# Shaping a nanobody against a RapZ C-terminal domain-containing protein

The target is a RapZ C-terminal domain-containing protein from Desulfobulbaceae.

Target sequence: MTGYAGGDCSPGFEIFSFGYKHGPPEAECVIDVRFLPNAYWVPELRPRTGLDPEVAAHALDTETGRRFLVLLEPLVAFLVAEQIRAGKGGGRLAVGCTGGRHRSVAVVERLQRLLSGRFPSLRFRHRDIDKV

Starting nanobody, numbered sequentially along the chain: DVQLVESGGGLVQPGGSLRLSCAASGFTFSDYDMGWFRQAPGKEREFIGAINHPFGNSFYAVSVKGRFTISRDNSKNTLYLQMNSLRPEDTAVYYCAAERDTGSSEEQYIYWGQGTLVTVSS

Predicted structure:
């Protein structure tokens, strides 16, 4: 009998945001979201982060952002489910933008809201949110 | 040298339309996000909207959404701003801007045009 039949104590799958300017991520899957609208165009949003609903809406409440999320959520859910079925811990998915403060944070926060109830072991982190 | 030259400004009545052009040179136009800003006399420069280089997605400030449309023609290295339903509050100098997102530790940088005046009055 394999070790994942009802006894999985492995670390959960991790989804995290990062900034390309702060170095590459350590992850099995990397998604570059620099195609989303850049908050640097809007001066009042620039000092905020993707935790702020207005910054998140700027990036994601758009035609491109909505289309992206419709595809992203089921893909990520599938990857997480397969990792759990296999009984392997420590899978990582990284979402990147240039600074790791706006677009990538907004995407990871949305994934947390969409998936955390379905996958209680799923972990979320913002690697570079406090960096300049 | 990067050059952005706006044209098409002028006098227009409220409710009217105007189309601005921004001719770009000195960089690979298709690799840049392009945007429009405006500055009314005595006011700070205001972001109007931008168009993303990978797929041509555009987004707009609330003050102009539904009235203004941004487009680009990569074959002519030209950015456009179609302005409809113009109001006196739209009177400003309009600036074209170009920005390239970098993955390095360097500061992000925006190149600016010289501006073109749009006056909306009766």
């Amino acid at each position: 009998m394999t070790g994942y039949a009802g006894g999985d104590c492995s670390p959960g799958f991790e989804i995290f945001s990062f900034g390309y300017k702060h170095g590459p991520p350590e992850a099995e899957c990397v998604i570059d979201v620099r195609f989303l609208p850049n908050a640097y165009w809007v001066p009042e949003l620039r000092p905020r982060t993707g935790l702020d609903p207005e910054v998140a809406a700027h990036a994601l409440d758009t035609e491109t952002g909505r289309r992206f999320l419709v595809l992203l959520e089921p893909l990520v859910a599938f990857l997480v489910a397969e990792q759990i079925r296999a009984g392997k811990g420590g899978g990582r998915l990284a979402v990147g933008c240039t600074g790791g403060r706006h677009r990538s944070v907004a995407v990871v926060e949305r994934l947390q809201r969409l998936l955390s109830g379905r996958f209680p072991s799923l972990r979320f982190r913002h690697r570079d949110i406090d960096k300049v | 040298d990067v050059q952005l030259v706006e044209s098409g400004g002028g006098l227009v009545q409220p409710g009217g339309s105007l189309r601005l052009s921004c001719a770009a040179s000195g960089f690979t136009f298709s690799d840049y996000d392009m945007g429009w800003f405006r500055q009314a006399p005595g006011k700070e420069r205001e972001f109007i909207g931008a168009i993303n280089h990978p797929f041509g997605n555009s987004f707009y400030a609330v003050s102009v959404k539904g009235r203004f449309t941004i487009s680009r023609d990569n074959s002519k290295n030209t950015l456009y701003l179609q302005m409809n339903s113009l109001r006196p509050e739209d009177t400003a100098v309009y600036y074209c801007a170009a920005e390239r997102d970098t993955g390095s530790s360097e500061e992000q940088y925006i190149y600016w045009g010289q501006g073109t005046l749009v006056t909306v009055s009766s």

All structures and effects on binding described here are computed predictions, not measurements.

## The binder's CDR loops

Does Asp33→Gly, in the binder's CDR1, improve or worsen predicted binding? It worsens it. Neither this candidate nor the starting design can be placed reliably on the target, so contacts cannot explain the loss. The starting design remains the incumbent, the best design so far and the one each new candidate is built on.

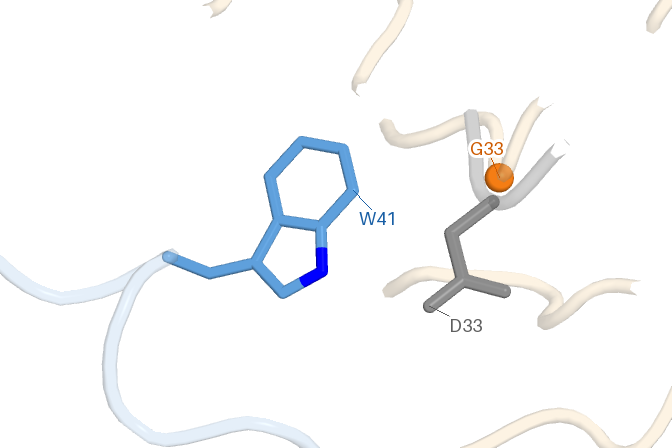
Asp33→Gly beside target Trp41, with the old side chain in gray, the new residue in orange and the target in blue. Throughout, dashed lines are the polar contacts of just the one model drawn; the discussion ignores those that don't recur across predictions.

Would Ser104→Gly, in CDR3, be expected to raise or lower binding? Neither; it likely leaves binding about the same. The binder's placement is still uncertain without the serine side chain, and Ser104 stays.

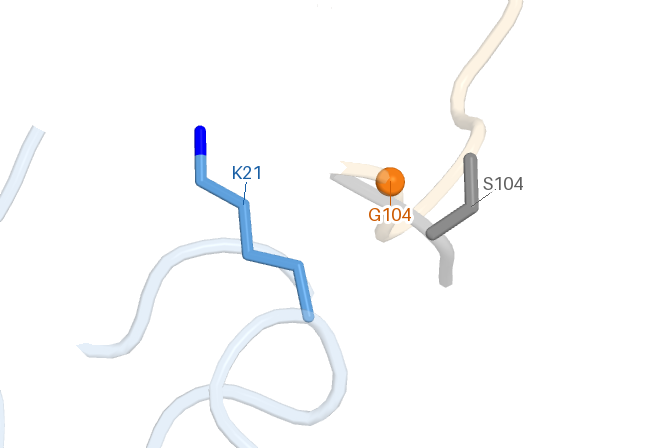
Ser104→Gly shown with target Lys21.

Could Pro54→Leu, in CDR2, weaken the interaction? Unlikely; it is predicted to strengthen it. The binder now takes up a well-defined position, with Leu54 resting against target Arg34. Arginine has a hydrocarbon stretch below its charged tip, which leucine may reach better than proline does. Removing the proline ring may also let the loop adjust. Leu54 is carried forward.

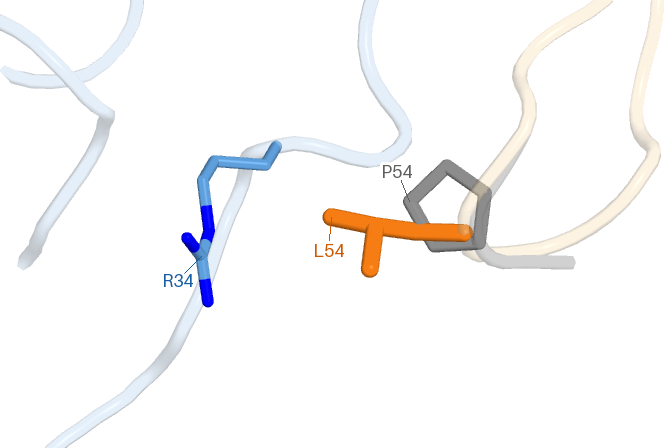
Pro54→Leu beside target Arg34, with the earlier binder superimposed on the new pose.

## Around target Tyr40 and Trp41

Would the Phe59→Thr variant, altered in CDR2, bind more weakly than the incumbent, or more strongly? More weakly, the prediction says. Phe59 lies against target Pro37 and Trp41, whereas threonine reaches only Pro37. Contacts shift in CDR3 too: binder Asp101 loses its hold on target Asn38 and Thr98, while binder Glu99 and Gln108 take up those partners. The new contacts apparently do not make up for the missing ring and the disturbed loop, so Phe59 stays.

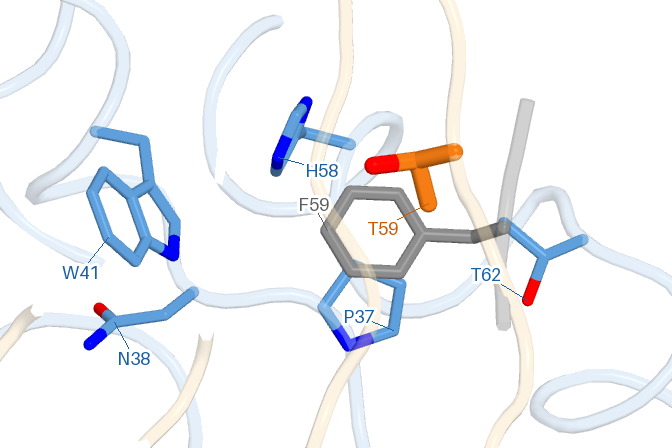
Phe59→Thr among target Pro37, Asn38, Trp41, His58 and Thr62.

Do Asp33→Ile, Glu99→Leu and Ile110→Met together make this a better binder? No, the prediction is for a far worse one. In the incumbent, all three positions touch target Trp41, and Glu99 and Ile110 in CDR3 also touch target Tyr40. The candidate no longer docks convincingly. Reshaping so much around these rings may spoil the fit even with hydrophobic replacements, but no single substitution can be blamed. The set is dropped.

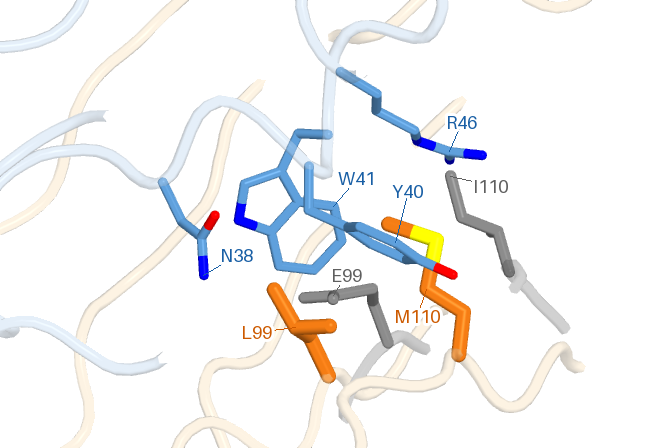
Glu99→Leu and Ile110→Met with target Asn38, Tyr40, Trp41 and Arg46.

Should a candidate with Leu54→Ala, Asn57→Val and Gln108→Met bind worse than the incumbent? Yes, it is expected to. Alanine gives up the contact with target Arg34. Val57 touches target Thr64 but cannot make asparagine's hydrogen bond to the backbone of target Phe35, although binder Asn52 picks one up. Met108 still leans on target Tyr40, without the backbone hydrogen bond that Gln108 makes. Any of these losses could matter, and the incumbent stands.

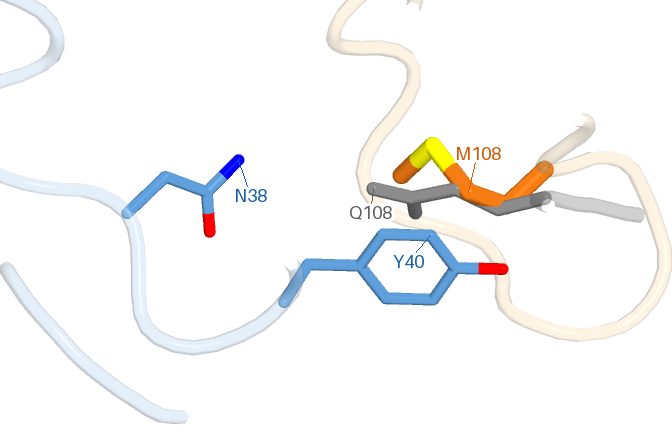
Gln108→Met near target Asn38 and Tyr40.

## Binder positions 33 and 101 and their surroundings

Does combining Leu54→Phe, Asp101→Asn and Thr102→Ile improve or worsen modelled binding? It worsens it greatly, leaving no reliable bound arrangement. The incumbent's Asp101 hydrogen-bonds to target Asn38 and Thr98 and forms a salt bridge with target Arg103, while its Thr102 only grazes the target. Losing the charge is one possible cause, but so is extra bulk at position 54 or 102. None of the three is kept.

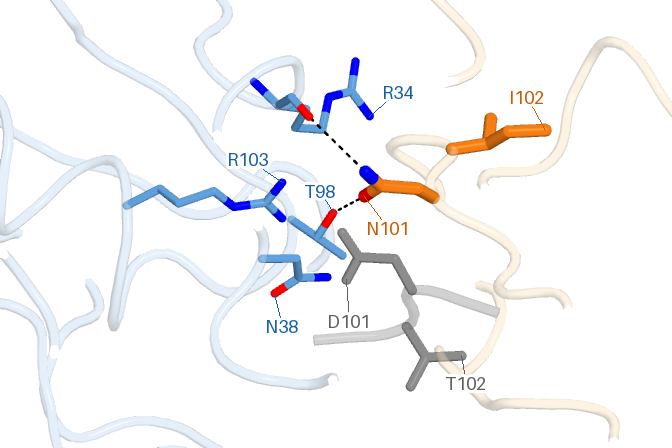
Asp101→Asn and Thr102→Ile with target Arg34, Asn38, Thr98 and Arg103.

Would Asp33→Glu, Asp101→Ser and Tyr109→Lys be expected to raise or lower binding? Raise it, most likely. Glu33 keeps aspartate's contact with target Trp41 and adds hydrogen bonds to that residue and target Asn38, plausibly because it is one carbon longer. Ser101 gives up the salt bridge and bonds through its backbone to target Arg34 and Thr98. Position 109 only brushes target Tyr40, before and after.

The credit cannot be divided, but a negative charge at position 101 is evidently dispensable in this setting. All three substitutions pass into the new incumbent.

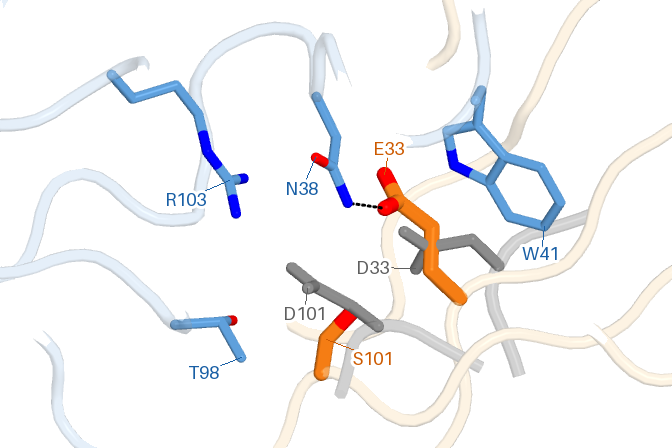
Asp101→Ser and Asp33→Glu with target Asn38, Trp41, Thr98 and Arg103.

Could Glu33→Asn weaken the interaction? Yes, it is predicted to weaken it severely. Glu33 hydrogen-bonds to target Asn38 and Trp41, and with asparagine there the binder has no dependable placement. Asparagine can form hydrogen bonds too, but it is shorter and uncharged, which suggests that glutamate's reach, its charge or both matter. Glu33 stays.

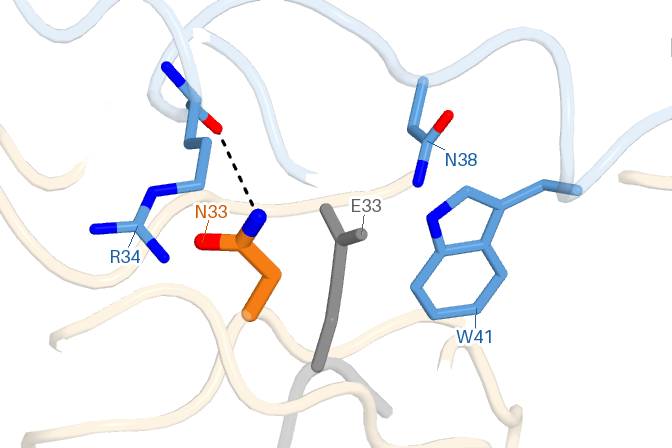
Glu33→Asn with target Arg34, Asn38 and Trp41.

Would the Ser101→Pro variant bind more weakly or more strongly? Probably neither; the two are computed to be roughly equal. Serine's backbone hydrogen bonds to target Arg34 and Thr98 disappear, and proline makes no lasting contact in their place. Those bonds may contribute little, or a stiffer loop may offset their loss. Ser101 is retained.

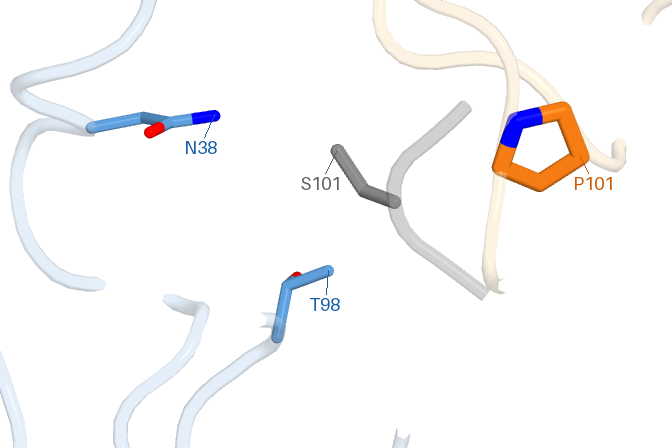
Ser101→Pro near target Asn38 and Thr98.

Do Glu33→Val, Met34→Gln and Lys109→Arg make a better binder? No, a worse one, as modelled. Valine still touches target Trp41, but its side chain cannot replace glutamate's hydrogen bonds. Binder positions 34 and 109 have little contact in either design. CDR2 also shifts, losing target Arg34 and gaining contacts with target Phe35 and Thr64. The result fits a preference for Glu33 without isolating it, and the candidate is set aside.

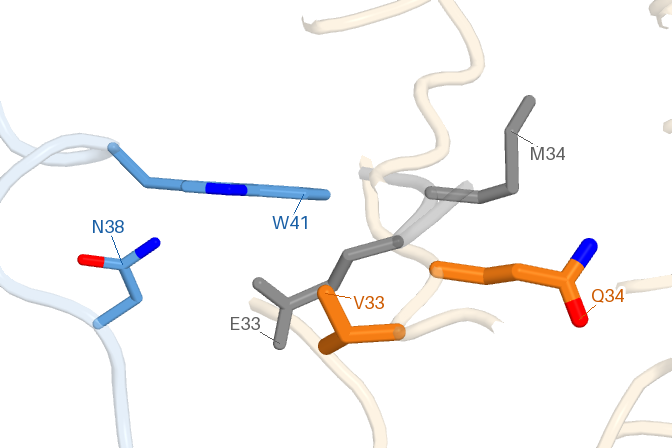
Glu33→Val and Met34→Gln with target Asn38 and Trp41.

Should a candidate carrying Met34→Leu, Ser101→Asp and Ile110→Gln bind worse than the incumbent? Yes, it is predicted to. Asp101 restores the salt bridge with target Arg103, yet binder Glu33, Phe59 and Glu99 all lose contacts with target Asn38. Gln110 only skims the target Tyr40 and Trp41 rings that isoleucine sits against, and binder position 34 remains marginal. The salt bridge seems insufficient to cover these losses, and the incumbent is unchanged.

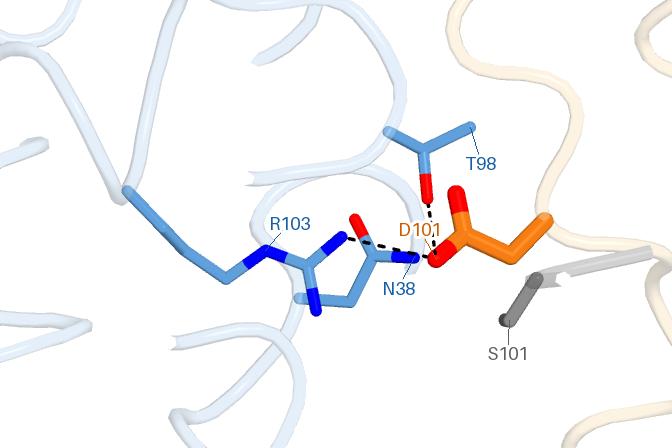
Ser101→Asp with target Asn38, Thr98 and Arg103.

## Along the target from Asp32 to Trp41

Does Asn52→Thr, in CDR2, improve or worsen predicted binding? It improves it. Threonine gives up asparagine's hydrogen bond to the backbone of target Arg34 while staying against target Phe35. Its neighbours gain: binder His53 now meets Arg34, and binder Leu54 adds target Asp32 and Phe35. The compact, branched side chain may let the loop settle more closely, which would be worth more than the lost bond. Thr52 is carried forward.

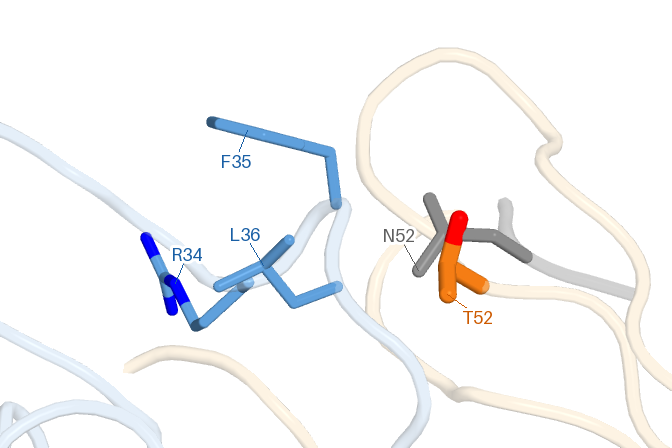
Asn52→Thr beside target Arg34, Phe35 and Leu36.

Would Glu99→Leu on its own be expected to raise or lower binding? Raise it, most likely. Leucine loses the hydrogen bond to target Asn38 but stays against target Tyr40 and Trp41, and binder Ser101 gains a hydrogen bond to target Thr98. A nonpolar side chain probably suits these rings better than a charge that must shed water to sit there.

The same substitution belongs to the much poorer candidate with Ile33 and Met110, so that result likely reflects its companions or the earlier background. Leu99 joins the incumbent.

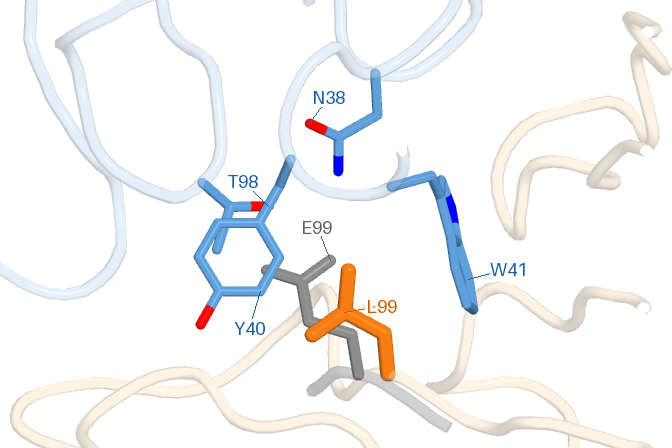
Glu99→Leu with target Asn38, Tyr40, Trp41 and Thr98.

Could Ala50→Leu, Phe59→Tyr and Gln108→Asp weaken the interaction? Unlikely; it is predicted to stay similar. Position 50 touches target Trp41 either way. Tyr59 keeps target Pro37 but trades Asn38, Trp41 and His58 for Leu36, Thr62 and a hydrogen bond to the Phe35 backbone, a bond that binder Asn57 loses. Asp108 exchanges a backbone hydrogen bond to target Tyr40 for a salt bridge with target Lys21, while binder Ser105 loses its backbone bond to that lysine. Gains and losses appear to cancel, and the incumbent stays.

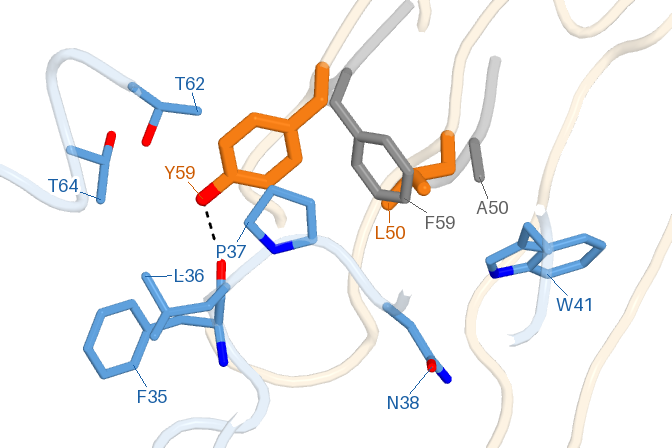
Phe59→Tyr and Ala50→Leu with target residues including Phe35, Leu36, Pro37, Trp41 and Thr62.

## The whole interface

The best design overall carries Asp33→Glu, Asn52→Thr, Pro54→Leu, Glu99→Leu, Asp101→Ser and Tyr109→Lys. It is predicted to bind far better than the starting nanobody, with a confidently modelled interface.

Final sequence: DVQLVESGGGLVQPGGSLRLSCAASGFTFSDYEMGWFRQAPGKEREFIGAITHLFGNSFYAVSVKGRFTISRDNSKNTLYLQMNSLRPEDTAVYYCAALRSTGSSEEQKIYWGQGTLVTVSS

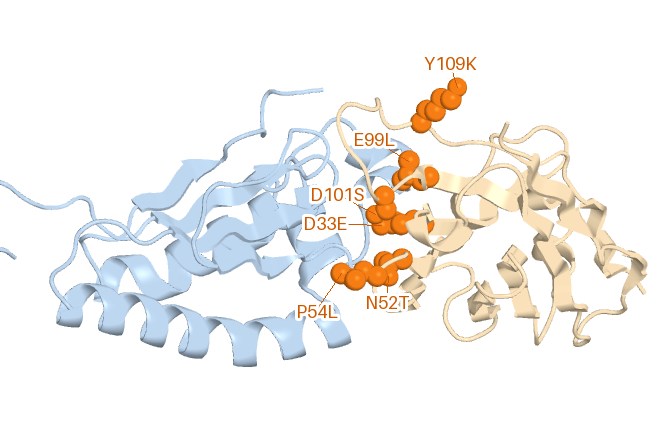
The final complex, with the target in pale blue, the binder in pale orange and the side chains that differ from the start as orange spheres.

The predictions favor a largely nonpolar surround for target Tyr40 and Trp41. Binder Leu99 and Ile110 touch both rings, while Ala50, Ala97 and the framework residues Phe37 and Phe47 help enclose Trp41. An aromatic ring suits binder position 59. Beside this patch, position 33 does best as glutamate, which in the final design hydrogen-bonds to target Asn38 and Trp41 and forms a salt bridge with target Arg103.

Against target Asp32, Arg34 and Phe35, the predictions favor a closely packed CDR2, with compact threonine at 52, hydrophobic leucine at 54 and Asn57 bonding to the target backbone. Binder positions 101 and 104 look more forgiving, tolerating proline and glycine respectively where tried.

The clearest things to avoid are glycine or asparagine at 33 and threonine at 59. Combined substitutions also suggest caution about shrinking Leu54 or making Ile110 polar. An individual hydrogen bond or salt bridge need not be preserved when the modelled fit is better without it.